# Mutating a nanobody against an excisionase-family DNA-binding protein

The target was a DNA binding domain protein of the excisionase family, from Coriobacteriia.

Target sequence, possibly a single domain of the protein: MSSVIEDLAALPRFLTVKETCAFLGVSASTVKRFVKSGDLRQWTPERGHRKITRDSVARLVGVDPACIPNRRKSTE

Starting nanobody, numbered sequentially rather than by an antibody scheme: QLQLVESGGGLVQAGGSLRLSCTASGSTSRMGWFRQGPGKEREFVAVISWSSGATYYVDSVKGRFTISRDNAKNTLYLQMNSLKSEDTAVYYCAATLEPNTNFDYWGKGTRVTVSS

Computed backbone of the complex, before any changes:
């Protein structure tokens, strides 16, 4: 089992703040601090709430995003 | 070129404590601790953002390990309490020079052995 890589692969490519908090086990305040420092990357659509990129979550925990498998596209 | 030097590893009985140190030769953006146990792949332990002080820990060490820093000494610490045999590993200090980049700088590691 082992694999934070498997857990990352199960996440959407763009996470809500709530999803980020749930995955990392931290508060929204902590997520905002990581965004302010640049260690998590946000994207804000024209409408809707900010999203956190999965790639930045991976890098935060020492996983190269290129190593996350693309087993299939979960958006469908 | 950034250099990272770990120290503080050793032999300790289960339930005991150790503090690891890592001195960086220059400024960093994010630093963290990783570990590799016998026959296992290297795994993430903890990270701290140098500018914001924000921290994150793998679930297996939450409440037992504390990552911290001393900016004046360019030194990263890992206080390890309530040690268990499964914490036995070589512990590596790692760093980035810029936010949101892969960890590209690594120390040579310091060995921690937890005996029961």
């Amino acid at each position: 089992m082992s694999s934070v890589i498997e857990d990352l692969a199960a996440l959407p490519r763009f996470l809500t703040v709530k999803e980020t908090c749930a995955f990392l086990g931290v508060s929204a305040s902590t997520v905002k601090r990581f965004v302010k420092s640049g260690d998590l990357r946000q994207w804000t659509p024209e409408r809707g709430h900010r999203k956190i990129t999965r790639d930045s979550v991976a890098r935060l925990v020492g996983v190269d995003p290129a190593c996350i498998p693309n087993r299939r596209k979960s958006t469908e | 070129q950034l250099q990272l030097v770990e120290s503080g590893g050793g032999l300790v009985q289960a339930g005991g404590s150790l503090r690891l140190s890592c001195t960086a030769s220059g400024s960093t953006s994010r630093m963290g601790w990783f570990r590799q146990g016998p026959g296992k792949e290297r795994e993430f332990v903890a990270v701290i953002s140098w500018s914001s002080g924000a921290t994150y820990y793998v679930d297996s060490v939450k409440g037992r390990f504390t990552i911290s820093r001393d900016n004046a000494k360019n030194t990263l610490y890992l206080q390890m309490n309530s040690l268990k045999s499964e914490d036995t590993a070589v512990y590596y200090c790692a760093a980035t020079l810029e936010p949101n980049t892969n960890f590209d700088y690594w120390g040579k590691g310091t060995r921690v052995t937890v005996s029961s």

All structures and effects described here were predicted by computation, and none was tested in the laboratory.

## Design 1: P99→N

With P99→N, the binder would probably bind less well than the starting design. Binder P99 had rested against target G38, whereas the asparagine variant could not be placed reliably on the target. Proline's rigid ring may have both shaped the loop and fitted the backbone exposed at the glycine.

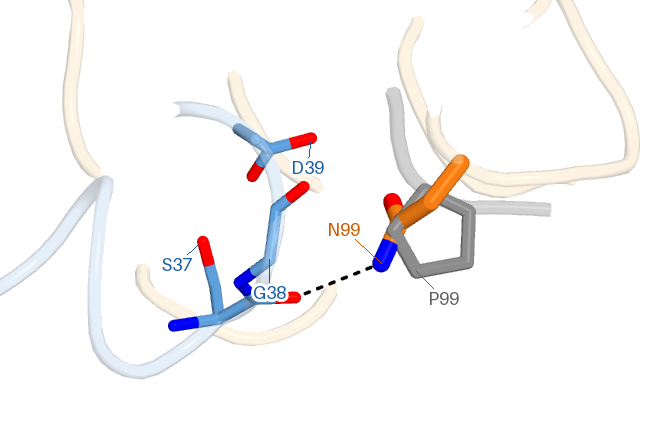
P99→N near target S37, G38 and D39, with the old side chain in gray, the new one in orange and target residues in blue. Each close-up shows one of several predicted models, with close polar atoms joined by dashes; the discussion ignores those that don't recur across predictions.

## Design 2: T101→S

In the T101→S variant, the predicted interaction was roughly preserved. Both threonine and serine only grazed target R59, so the deleted methyl group apparently contributed little. The mutation was not kept.

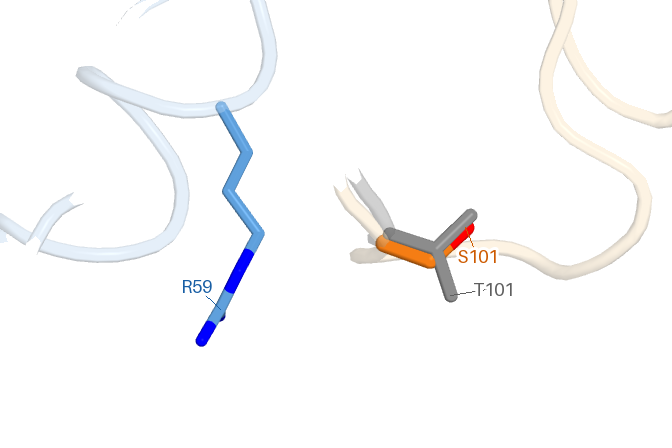
T101→S beside target R59.

## Design 3: R30→Y

When R30→Y was applied, modelled binding weakened sharply. Binder R30 had formed a salt bridge with target D39, packed against D39 and L60, and hydrogen-bonded to the backbone of R59. The tyrosine variant had no dependable binding geometry. A neutral, stiff ring probably could not replace a flexible cation next to an aspartate.

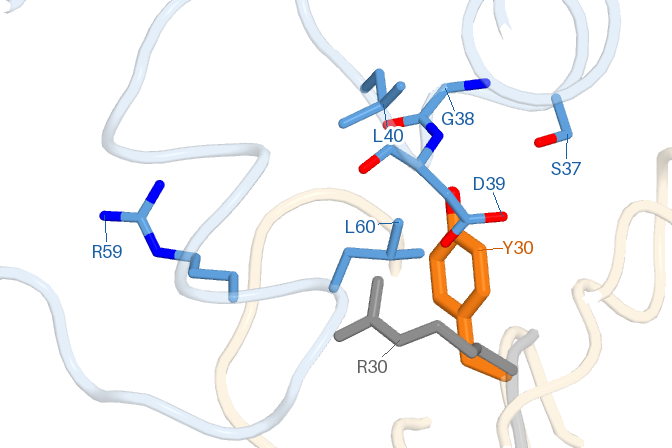
R30→Y, laid onto the earlier pose, near target D39, R59 and L60.

## Design 4: N102→F

The N102→F variant was predicted to bind less strongly than the best design so far. Binder N102 had lain against target D64 and hydrogen-bonded to it; with phenylalanine, the arrangement of the complex was uncertain. An amide can donate a hydrogen bond to a carboxylate and a phenyl ring cannot, which may explain the loss.

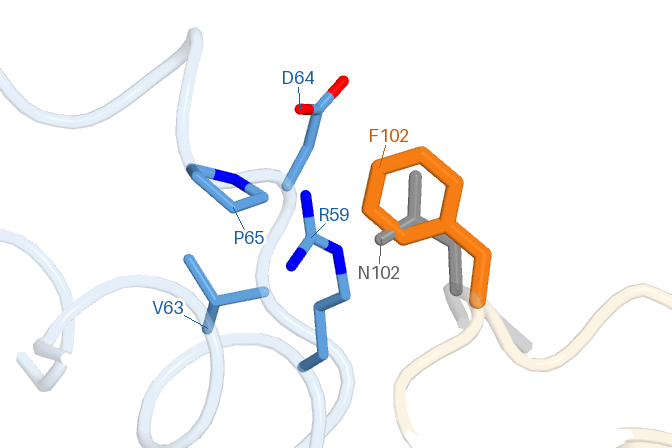
N102→F near target R59, V63, D64 and P65.

## Design 5: Y56→W

Making Y56→W would probably compromise binding. Binder Y56 had packed against a hydrophobic patch formed by target L24, F34 and V61. Tryptophan retained L24 and V61 and hydrogen-bonded to the L24 backbone, while binder N102 gained a hydrogen bond to target R59. However, target F34 lost its packing with both binder positions 56 and 49. The bulkier ring seemingly fitted the patch less well, and the new bonds did not compensate.

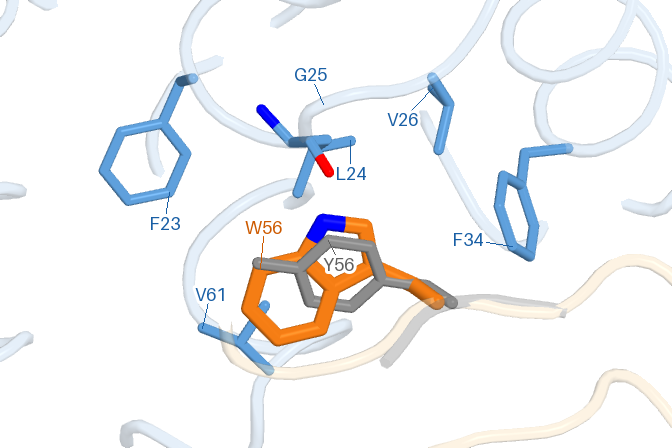
Y56→W among target L24, V26, F34 and V61.

## Design 6: S52→T

In the S52→T variant, the computed interaction was strengthened. The backbone of binder S52 had hydrogen-bonded to target R33; threonine instead packed against target K36 and S37. Elsewhere, binder N100 gained a backbone hydrogen bond to target D39, and binder S49 lost its bond to that residue.

Threonine keeps serine's hydroxyl and adds a methyl group, which plausibly filled space against the target helix. This became the best design so far, and T52 was carried forward.

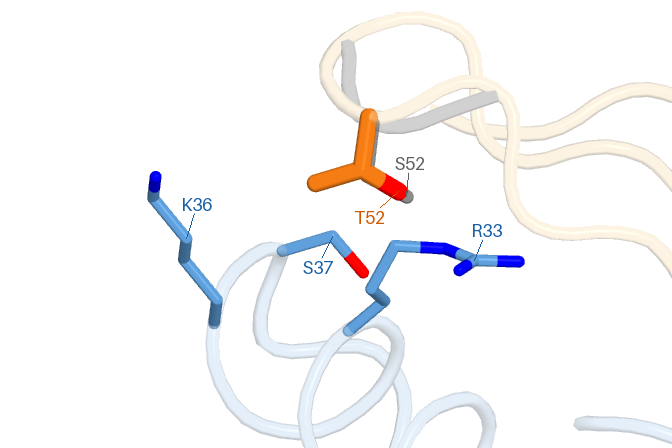
S52→T beside target R33, K36 and S37.

## Design 7: F103→Y

When F103→Y was added, predicted binding persisted almost unchanged. Either ring lay against target G62, and tyrosine also hydrogen-bonded to the backbone of target L60. Target D39 switched its hydrogen bond from binder N100 back to S49. The new hydroxyl's bond may only have repaid the cost of removing it from water. F103 was retained.

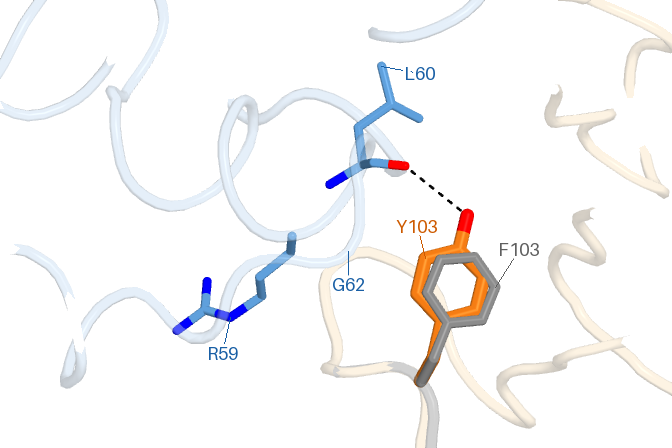
F103→Y near target R59, L60 and G62.

## Design 8: N100→D

The N100→D variant was expected to bind about as strongly as the best design so far. Binder N100 had touched target R41 and S56 and hydrogen-bonded to R59 and, through its own backbone, to D39. Aspartate packed against target S56 and R59 and formed a salt bridge with R59, but gave up R41 and D39. Binder S49 regained its bond to D39. These gains and losses apparently cancelled, and N100 stayed.

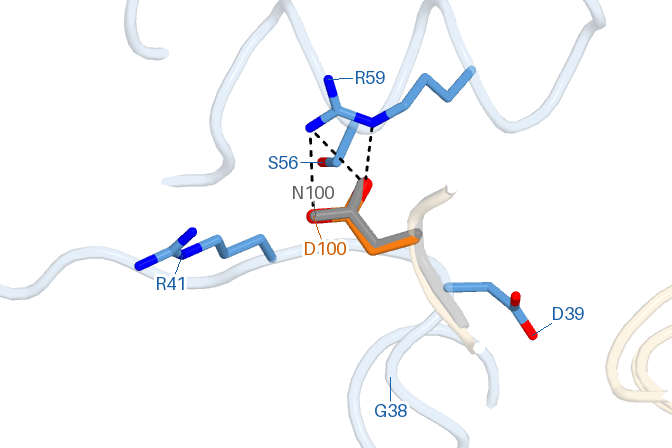
N100→D among target D39, R41, S56 and R59.

## Design 9: A54→G

With A54→G, binding would probably be severely compromised. Binder A54 had nestled against target R33 and F34, and the glycine variant yielded no trustworthy model of the complex. Glycine removes the methyl group and loosens the backbone; either effect could have been responsible.

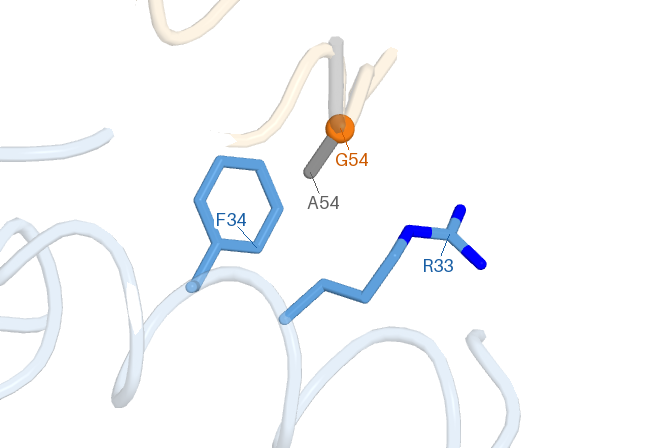
A54→G, superimposed on the earlier pose, beside target R33 and F34.

## Design 10: N102→Y

In the N102→Y variant, the modelled interaction was weakened. Tyrosine packed against target V63 and D64 but lacked asparagine's hydrogen bond to D64. Together with the phenylalanine result, this suggested that a well-placed donor mattered more here than added aromatic surface.

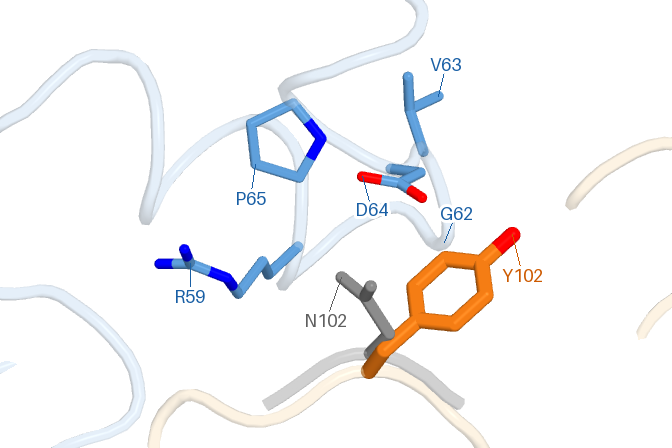
N102→Y near target G62, V63, D64 and P65.

## Design 11: L97→R

When L97→R was applied, computed binding stayed about the same. Neither leucine nor arginine made lasting contact with the target, so the new charge presumably had no partner there. Binder N100 lost its backbone hydrogen bond to target D39 at little apparent cost. The mutation was not carried forward.

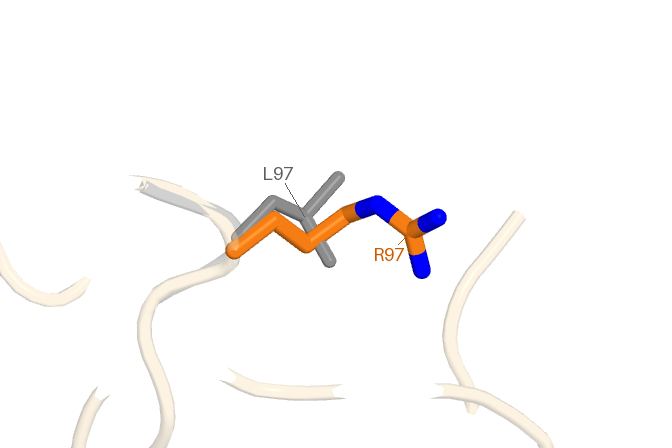
L97→R, with no target residue close enough to be drawn.

## Design 12: S49→I

The S49→I variant was predicted to bind less strongly than the best design so far. Binder S49 had touched target F34 and hydrogen-bonded to target S37. Isoleucine kept the F34 contact, lost the bond and pressed against target D39, which no longer packed with binder R30. A branched, nonpolar side chain probably crowded this partly polar site.

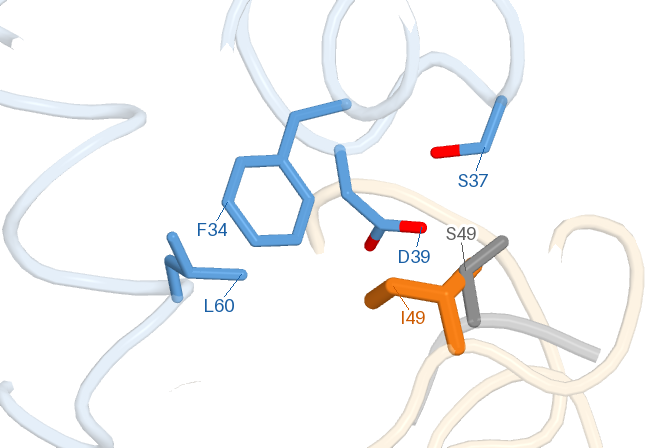
S49→I among target F34, S37, D39 and L60.

## Design 13: S49→N

Making S49→N would probably impair binding greatly. No reliable arrangement emerged to replace serine's contacts with target F34 and S37. Polarity alone was evidently insufficient. Both asparagine and isoleucine are larger than serine, which pointed to limited room, although the contacts did not explain why asparagine fared worse.

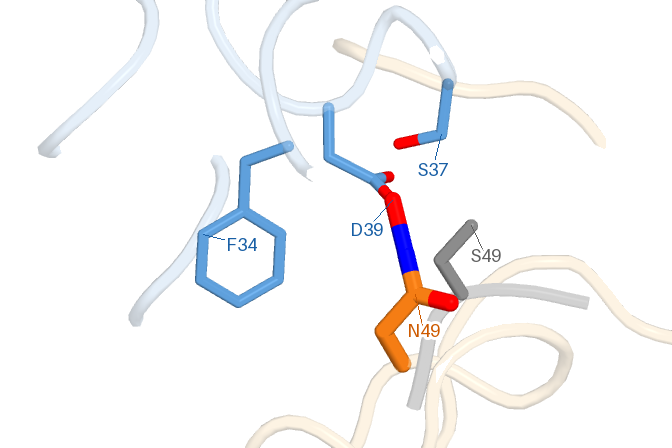
S49→N near target F34, S37 and D39.

## Design 14: P99→V

In the P99→V variant, the predicted interaction was weakened. Valine touched target G38 as proline had, while target D39 traded its hydrogen bond from binder N100 to S49. The same trade had accompanied little change in design 7, so the contacts offered no clear explanation. As with asparagine, losing proline's restraint on the loop was a plausible cause.

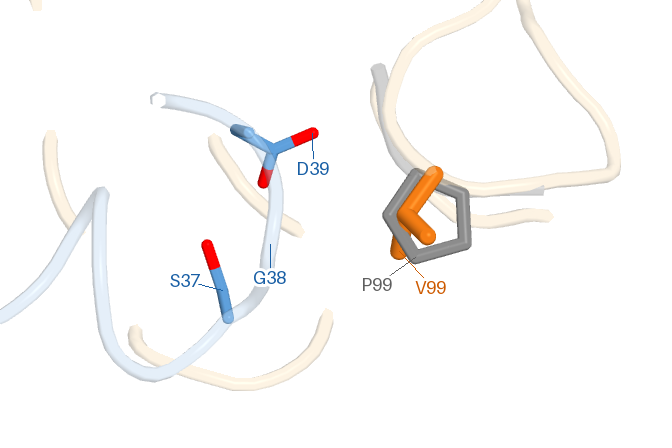
P99→V beside target S37, G38 and D39.

## Design 15: N102→R

When N102→R was applied, expected binding fell steeply. Arginine might in principle have paired with target D64, asparagine's hydrogen-bond partner, but the variant's position on the target was unresolved. Like the aromatic replacements, arginine may have been too large for a site suited to a short amide.

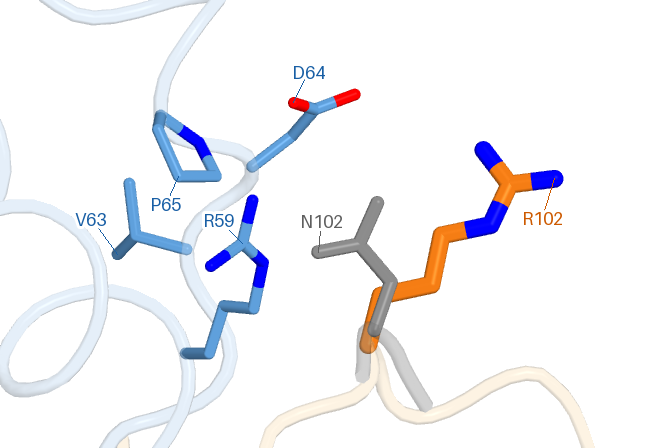
N102→R near target R59, V63, D64 and P65.

## Design 16: R30→D

The R30→D variant was computed to bind far less strongly than the best design so far. Arginine had paired with target D39 and lain against target L60, whereas aspartate gave no convincing complex. Reversing the charge probably turned attraction to D39 into repulsion.

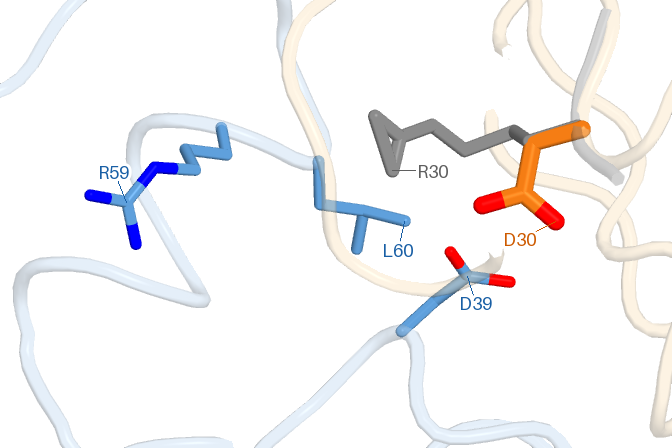
R30→D, laid onto the earlier pose, near target D39, R59 and L60.

## Design 17: R30→Q

With R30→Q, binding would probably be badly compromised. The binder could not be positioned with confidence. Glutamine is polar and fairly long, but cannot form arginine's salt bridge with target D39. Merely avoiding repulsion therefore seemed inadequate: the site appeared to need arginine's charge, its reach, or both.

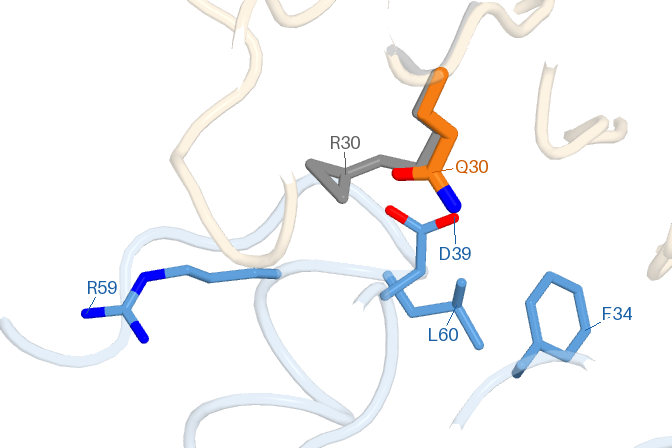
R30→Q among target F34, D39, R59 and L60.

## Design 18: R30→Y

In the R30→Y variant, this time built on the design carrying T52, the predicted interaction was greatly weakened. As in design 3, no credible geometry replaced arginine's contacts with target D39 and L60. The benefit of binder T52 evidently did not make R30 dispensable.

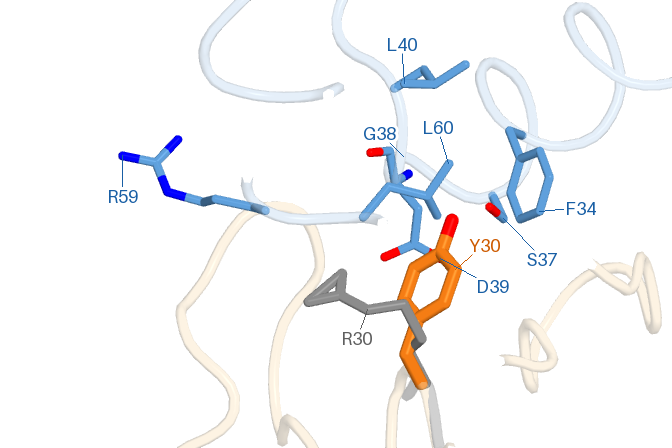
R30→Y, superimposed on the earlier pose, near target F34, D39, R59 and L60.

## Design 19: Y56→M

When Y56→M was applied, modelled binding strengthened. Methionine kept tyrosine's contacts with target L24, F34 and V61 and also reached target V26. Its flexible, nonpolar chain probably followed the contours of this patch better than the flat rings of tyrosine or tryptophan. The mutation was kept.

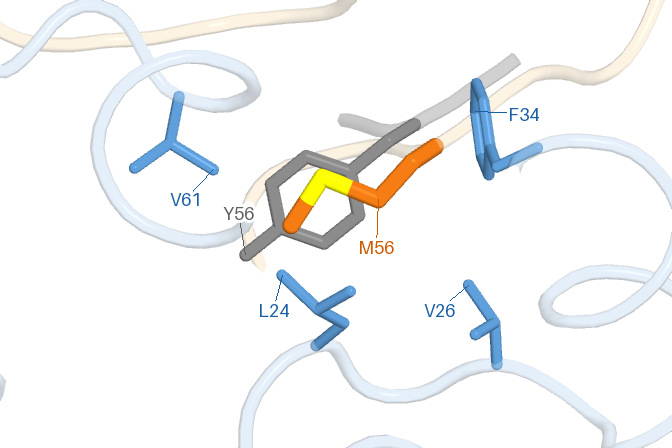
Y56→M among target L24, V26, F34 and V61.

## The final design and the target's preferences

The best design overall was S52→T + Y56→M. It was predicted to bind far better than the starting nanobody, and its interface was modelled with confidence.

Final sequence: QLQLVESGGGLVQAGGSLRLSCTASGSTSRMGWFRQGPGKEREFVAVISWSTGATMYVDSVKGRFTISRDNAKNTLYLQMNSLKSEDTAVYYCAATLEPNTNFDYWGKGTRVTVSS

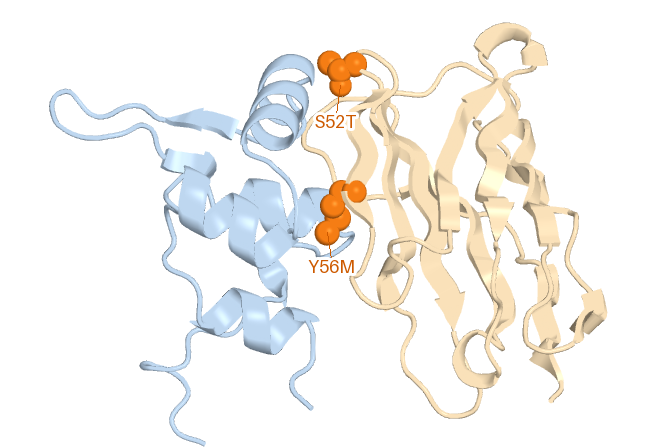
The final complex, with the target in pale blue, the binder in pale orange and the side chains from S52→T + Y56→M as orange spheres.

On the target's polar surface, the predictions favored arginine at binder position 30 to pair with target D39, a small serine at 49 to bond to target S37, and a short amide at 102 to bond to target D64. Either asparagine or aspartate served at binder position 100, opposite target R59.

For packing, they favored flexible methionine at binder position 56 against target L24, V26, F34 and V61. Binder T52 and A54 suited the target helix spanning R33 to S37, and binder P99 suited target G38. Binder F34, F44 and V47 also covered target L60 to G62, but were never varied. Binder position 103 accepted either phenylalanine or tyrosine, and the mutations tried at 97 and 101 mattered little.

The predictions argued against replacing binder R30 or P99, enlarging S49 or N102, trimming A54 to glycine, or placing tryptophan at 56. Overall, they favored preserving the key polar pairings and refining the fit around them over simply adding bulk, charge or another hydrogen bond.